# A nanobody on the WGR domain protein of Pacificimonas flava

The nanobody covered a mixed surface on its target, a WGR domain-containing protein from Pacificimonas flava: a helical face, parts of neighbouring strands and loops near the ends of the chain. All structures and binding outcomes here came from a computational model, and none was measured in an experiment.

Target sequence: MSANLPFKPLAFRACSENGRIARHYEIEASRDLFGGTIVETRWGRIGQRYRECRRFFPSEEEAAEYVRTILNRRAHAERRIGIPYRLF

Starting nanobody: QVQLVESGGGLVQPGGSLRLSCAASRSLSEFLLIGWYRQAPGKERESVASHLVGDFILYADSVKGRFTISRDNAKNTVYLQMNSLKPEDTAVYYCTTISLRRWVQSWGQGTQVTVSS

The two are predicted to dock like this:
Amino acid sequence: MSANLPFKPLAFRACSENGRIARHYEIEASRDLFGGTIVETRWGRIGQRYRECRRFFPSEEEAAEYVRTILNRRAHAERRIGIPYRLF
Amino acid sequence: QVQLVESGGGLVQPGGSLRLSCAASRSLSEFLLIGWYRQAPGKERESVASHLVGDFILYADSVKGRFTISRDNAKNTVYLQMNSLKPEDTAVYYCTTISLRRWVQSWGQGTQVTVSS
Repeated sequence: MSANLPFKPLAFRACSENGRIARHYEIEASRDLFGGTIVETRWGRIGQRYRECRRFFPSEEEAAEYVRTILNRRAHAERRIGIPYRLF
Repeated sequence: QVQLVESGGGLVQPGGSLRLSCAASRSLSEFLLIGWYRQAPGKERESVASHLVGDFILYADSVKGRFTISRDNAKNTVYLQMNSLKPEDTAVYYCTTISLRRWVQSWGQGTQVTVSS
């Protein structure tokens, strides 16, 4: 599908076969009235209330740098558990 | 404008291997996601393997252990190594990107992979 949706969440999950690991991570970007970018993240155990963080950035470049940074940190943390993530 | 050019599809027997390539017209550092989706006749397009920014790699359960995504940043190219191919892997494989800045998704033209005796 050729979709030009301006903002939709990117979500991914890791689940072990025995259910001990059931992690959700979600990230979304949106624009404010003045051209700035709001980055929202939500994460936690599937089926529980997720933790949230919201950050505002005056430029797309600053928002992109932030997103790169937090996904790098997430990737490093997830390597330790050995359970692959998949897009949800 | 991001242009994506896939190659490497073809006809292969069950148990065989293929390597798909996707050359992007932009640096891979500009993408939140670059990866592969596939669509079999009569089915919905599904994610196969994705490389997110920061070396975060995602696989569909159906291909885990058989397919490997990798990239060459100098060539702005992402690869999908497909091993132990099954008839169920028959589909058109699409390269796709999501831009990091505006989260706009782009698609290649697709390359056919057919796994048949």

Residues were numbered sequentially along each chain, without an antibody numbering scheme. Each variant was built from, and compared with, the best design so far, called the current lead.

## Position 103 in CDR3

Substituting W to K at position 103 caused a large predicted loss. The tryptophan had rested against target I27, E28 and A29, whereas with lysine the model found no reliable placement for the binder. A charged side chain probably suited this largely nonpolar site poorly.

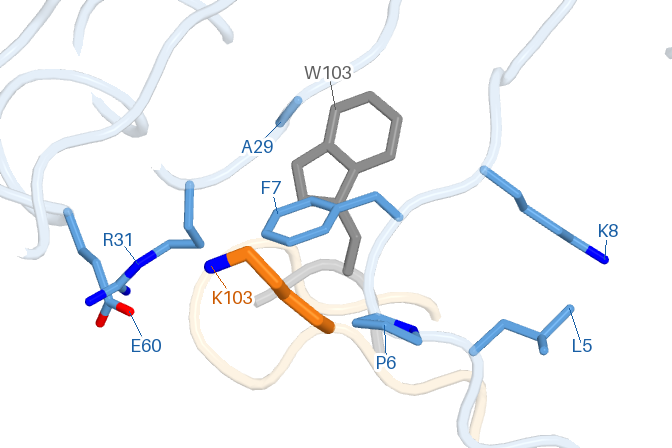
W to K at position 103, overlaid on the earlier pose near target F7, A29 and E60, with the old side chain gray, the new one orange and target residues blue. Only one of the repeated predictions is pictured each time, with dashes for its possible hydrogen bonds; only those that persist from model to model count as bonds in the text.

With W to L at position 103, predicted affinity was higher, and this variant became the current lead. Leucine left the tryptophan's partners and settled among target F7, A63, A64 and V67, a hydrophobic pocket that seemed to suit a compact aliphatic group. Binder Q105 also gained contact with target F7.

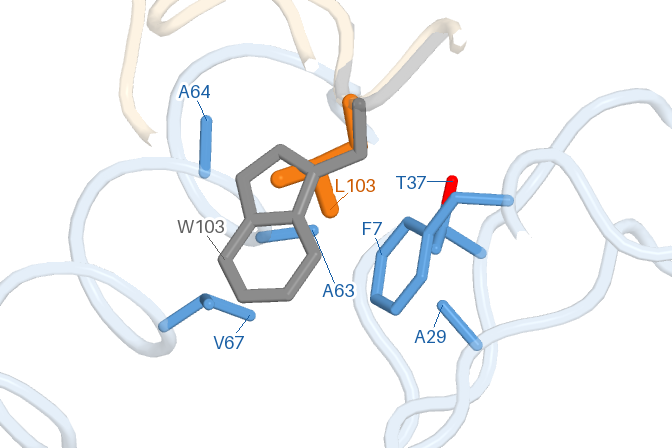
W to L at position 103, with the old binder overlaid on the new pose beside target F7, A63, A64 and V67.

## CDR2 and the target's C-terminal loop

The substitution L to F at position 58 was predicted to be very harmful. Phenylalanine kept the leucine's partners, target F12, Y85 and L87, but nearby binder F56 lost target F12, R74 and E78 while gaining N72. The rigid ring may have fitted only by displacing its neighbour.

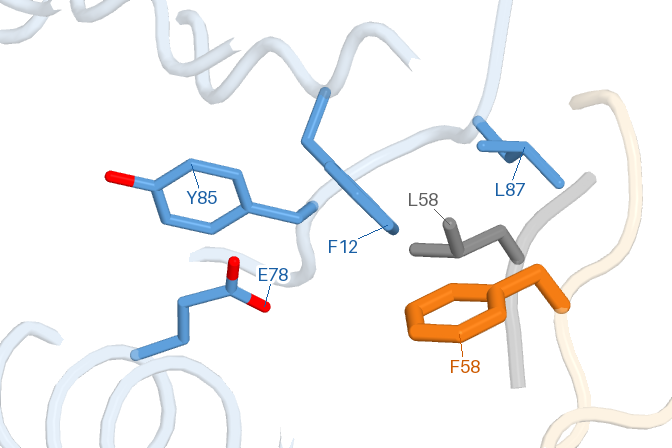
L to F at position 58, with target F12, E78, Y85 and L87.

## CDR3 beside the target's N-terminal loop

Predicted affinity was essentially unchanged by Q to L at position 105, which was not kept. Glutamine had lain against target F7, with a backbone-to-backbone hydrogen bond to P6 and another bond to the backbone of K8. Leucine only grazed target residues 3 to 6, so those bonds appeared dispensable.

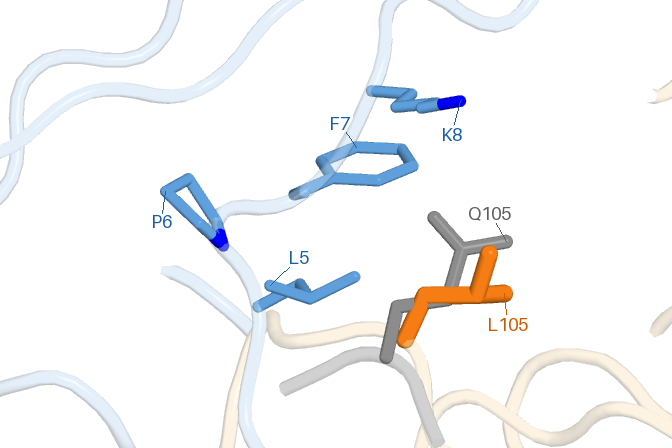
Q to L at position 105, with target P6, F7 and K8.

V to A at position 104 brought a predicted gain and was carried into the current lead. Both side chains merely brushed target P6, so the contacts did not explain the improvement.

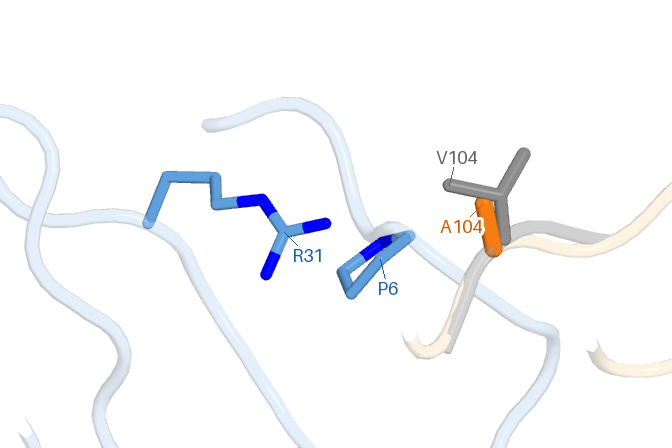
V to A at position 104, with target P6 and R31.

The variant with L to F at position 103 was predicted to bind much worse. The ring retained the leucine's pocket and also reached target A29 and T37. However, binder L33 lost target L10, binder Y37 lost target K8, and binder Q105 lost its backbone bond to target P6. The extra bulk may have pried the surrounding interface apart.

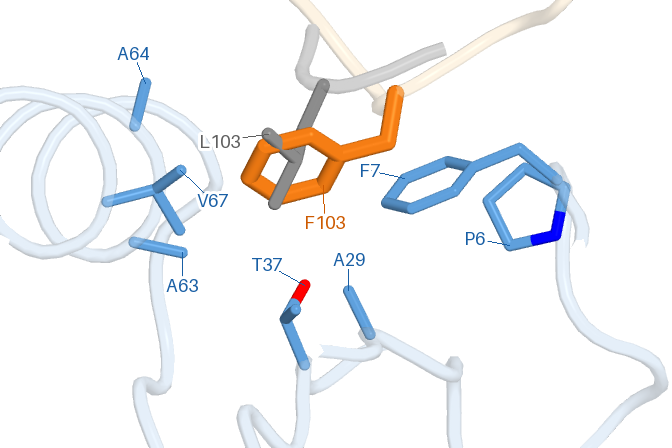
L to F at position 103, with target F7, A29, T37, A63, A64 and V67.

## CDR2 and CDR3 across the helical face

For V to S at position 53, predicted affinity was lower. Valine had leaned on target L71, while serine made only glancing contact with target R68 and N72. The small polar group probably gave up useful hydrophobic burial.

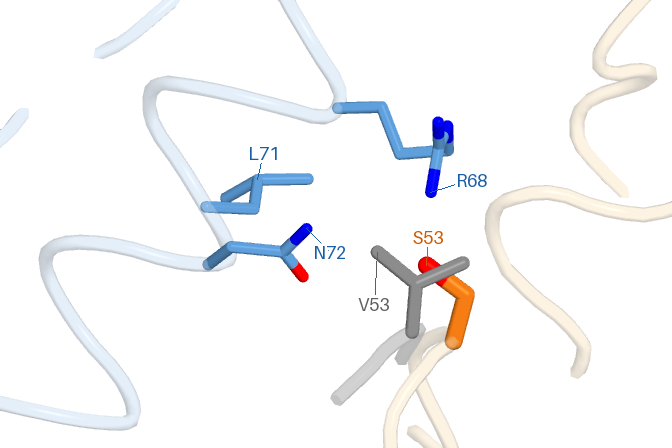
V to S at position 53, with target R68, L71 and N72.

Combining L to W at position 103, A to V at position 104 and Q to R at position 105 produced a large predicted loss. The binder shifted, and tryptophan returned to target I27, E28 and A29, keeping F7 and V67 but leaving A63 and A64. Valine made no lasting contact, and arginine lost the glutamine's hydrogen bonds. A new salt bridge from binder R101 to target E61 evidently did not compensate. Two earlier gains had been reversed, although each substitution's share of the loss was unknown.

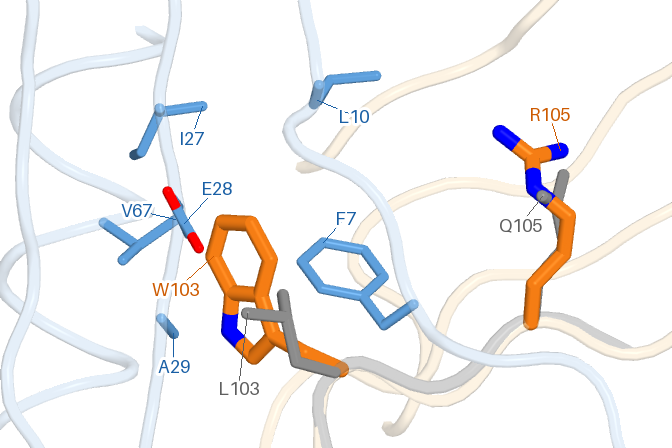
L to W at position 103 and Q to R at position 105, with the old binder overlaid on the new pose near target F7, I27, E28, A29 and V67.

Together, F to M at position 56, I to F at position 57 and R to S at position 102 were predicted to be helpful, and all three entered the current lead. Methionine kept target L71, R74, A75 and Y85 but released F12 and E78. Position 57 stayed marginal, skimming target Y85. Serine sat against target E60, whereas arginine had made a backbone hydrogen bond to target R31. Removing a positive charge near R31 may have helped, but no single substitution could be credited.

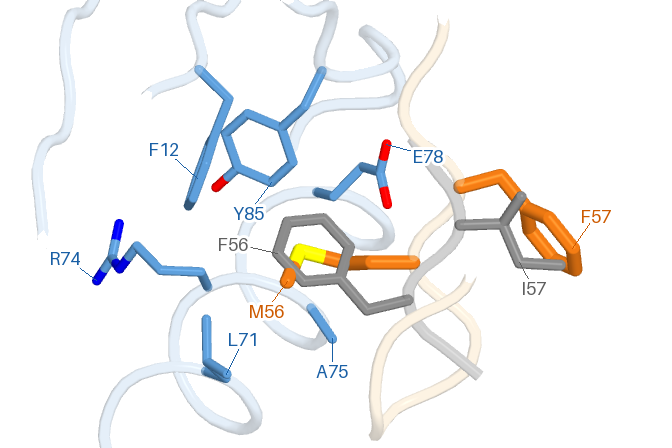
F to M at position 56 and I to F at position 57, with target F12, L71, R74, A75 and Y85.

Predicted affinity was far lower with L to D at position 103. Leucine had been surrounded by target P6, F7, A63, A64 and V67, and the aspartate variant had no dependable binding position. As with lysine, burying a charge there was probably too costly.

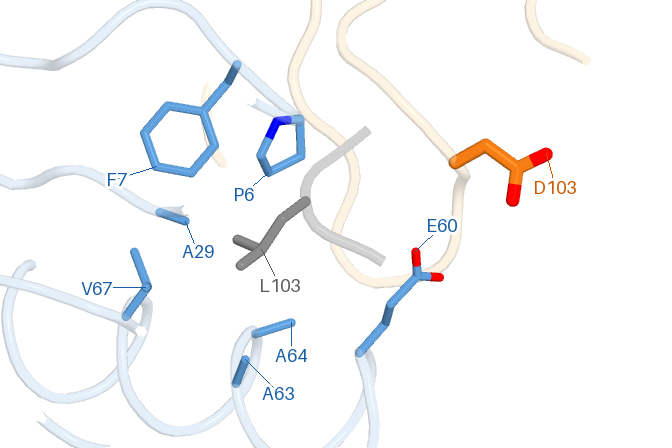
L to D at position 103, overlaid on the earlier pose beside target F7, A63, A64 and V67.

L to Y at position 100 was predicted to be harmless but no better, and leucine stayed. Tyrosine preserved the contact with target R68 and added hydrogen bonding to it. Such bonds compete with water at a protein surface, which might explain their lack of benefit.

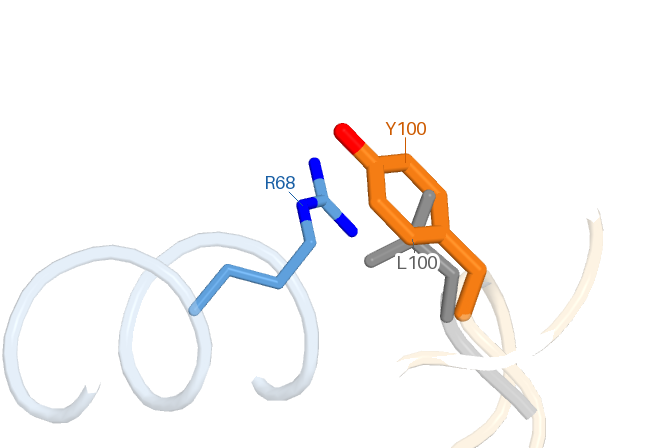
L to Y at position 100, with target R68.

A variant carrying V to S at position 53, L to W at position 58 and L to I at position 103 was predicted to bind far worse. It disturbed the contacts with target L71, the F12 patch and the F7 pocket at once, and the model could not place it reliably. Serine had already been unfavorable alone, while the effects of tryptophan and isoleucine could not be separated.

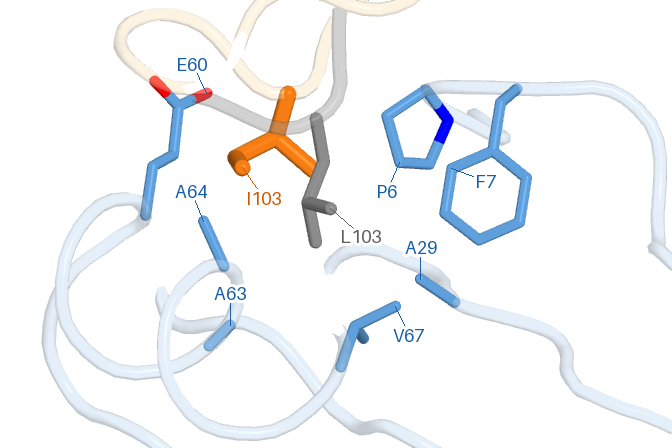
L to I at position 103, overlaid on the earlier pose beside target F7, A63, A64 and V67.

## CDR2 around target F12 and Y85

A large predicted loss followed L to H at position 58. Histidine kept target L87 and gained R86 but lost F12 and Y85, and binder M56 also lost target Y85. Since phenylalanine had fared badly too, this site seemed to need leucine's shape as well as its hydrophobicity.

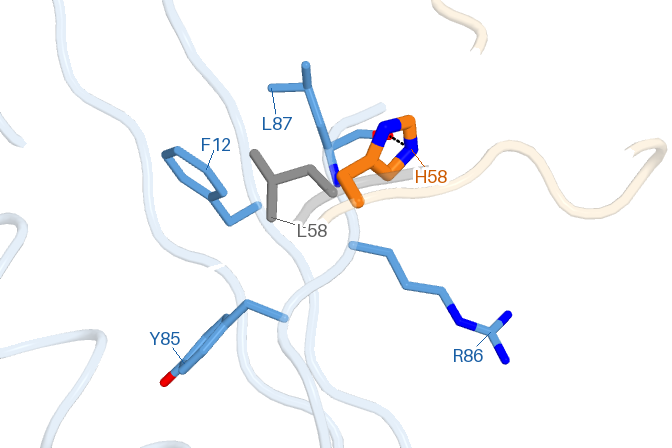
L to H at position 58, with target F12, Y85, R86 and L87.

Making D to W at position 55, L to W at position 58 and Q to W at position 105 together was predicted to be severely harmful. Binder D55 had had no stable partner, while L58 had met the target's F12 patch and Q105 its N-terminal loop. No credible arrangement of the complex emerged. Position 58 was a plausible culprit, given its response to other rings, but was not isolated.

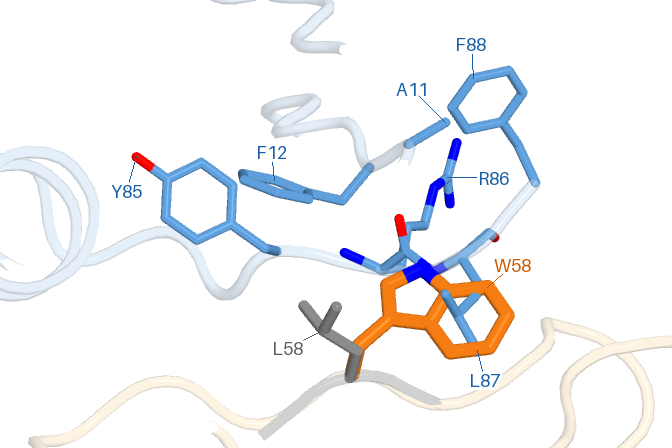
L to W at position 58, overlaid on the earlier pose near target F12, Y85 and L87.

M to F at position 56 left predicted affinity about level, and methionine was retained. The restored ring regained target F12 and E78, lost L71 and kept R74, A75 and Y85. Either hydrophobic side chain apparently served, suggesting that the earlier joint gain owed more to position 57, position 102 or both.

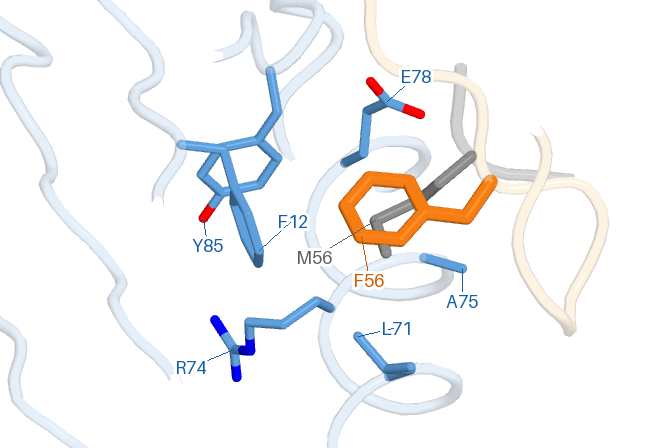
M to F at position 56, with target F12, L71, R74, A75, E78 and Y85.

## CDR3 and CDR1 along the helical face

S to T at position 102 made no appreciable predicted difference and was not adopted. Serine had rested on target E60, while threonine only brushed E60 and A64. The site seemed to accept either small polar residue.

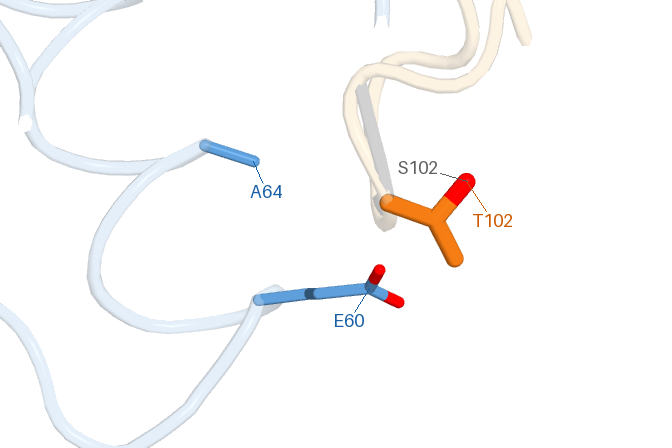
S to T at position 102, with target E60 and A64.

With L to Y at position 32, predicted affinity was sharply lower. Leucine had made only light contact with target V67 and L71, yet the tyrosine variant could not be positioned reliably. Those contacts did little to explain the loss, though the ring may have lacked room or altered CDR1.

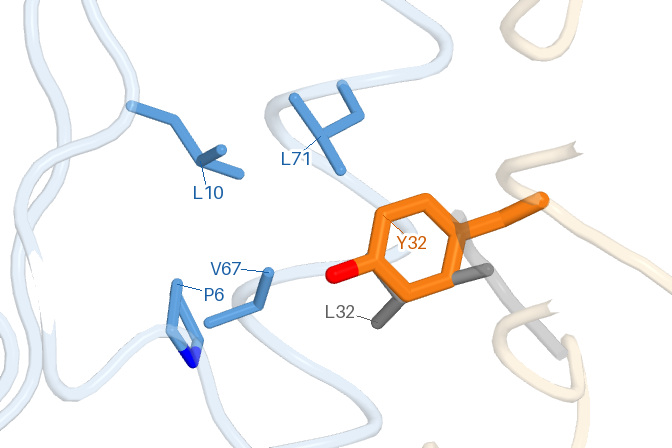
L to Y at position 32, with target L10, V67 and L71.

## The interface as a whole

The best design was predicted to bind far better than the start. It carried F to M at position 56, I to F at position 57, R to S at position 102, W to L at position 103 and V to A at position 104.

Final nanobody: QVQLVESGGGLVQPGGSLRLSCAASRSLSEFLLIGWYRQAPGKERESVASHLVGDMFLYADSVKGRFTISRDNAKNTVYLQMNSLKPEDTAVYYCTTISLRSLAQSWGQGTQVTVSS

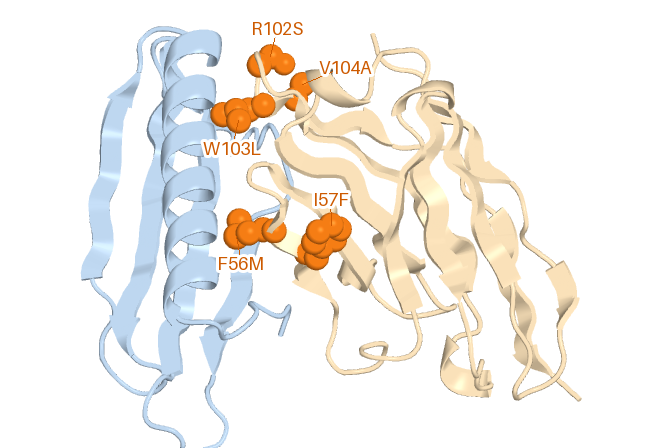
The final complex, with the target pale blue, the binder pale orange and side chains that differ from the start as orange spheres.

The predictions favored two leucine anchors on the binder: position 103 in the pocket of target F7, A63, A64 and V67, and position 58 against target F12, Y85 and L87. They also preferred valine to serine at binder position 53, beside target L71, and alanine to valine at 104. There was latitude at binder positions 56 (methionine or phenylalanine), 100 (leucine or tyrosine), 102 (serine or threonine) and 105 (glutamine or leucine). The modelled interface also included a backbone hydrogen bond from binder Y59 to target L87 and a salt bridge from binder D61 to target R86, neither tested by substitution.

The predictions argued against charge at binder position 103, aromatic rings at either anchor and tyrosine at 32. On this surface, they favored well-fitted aliphatic side chains over added bulk or extra hydrogen bonds.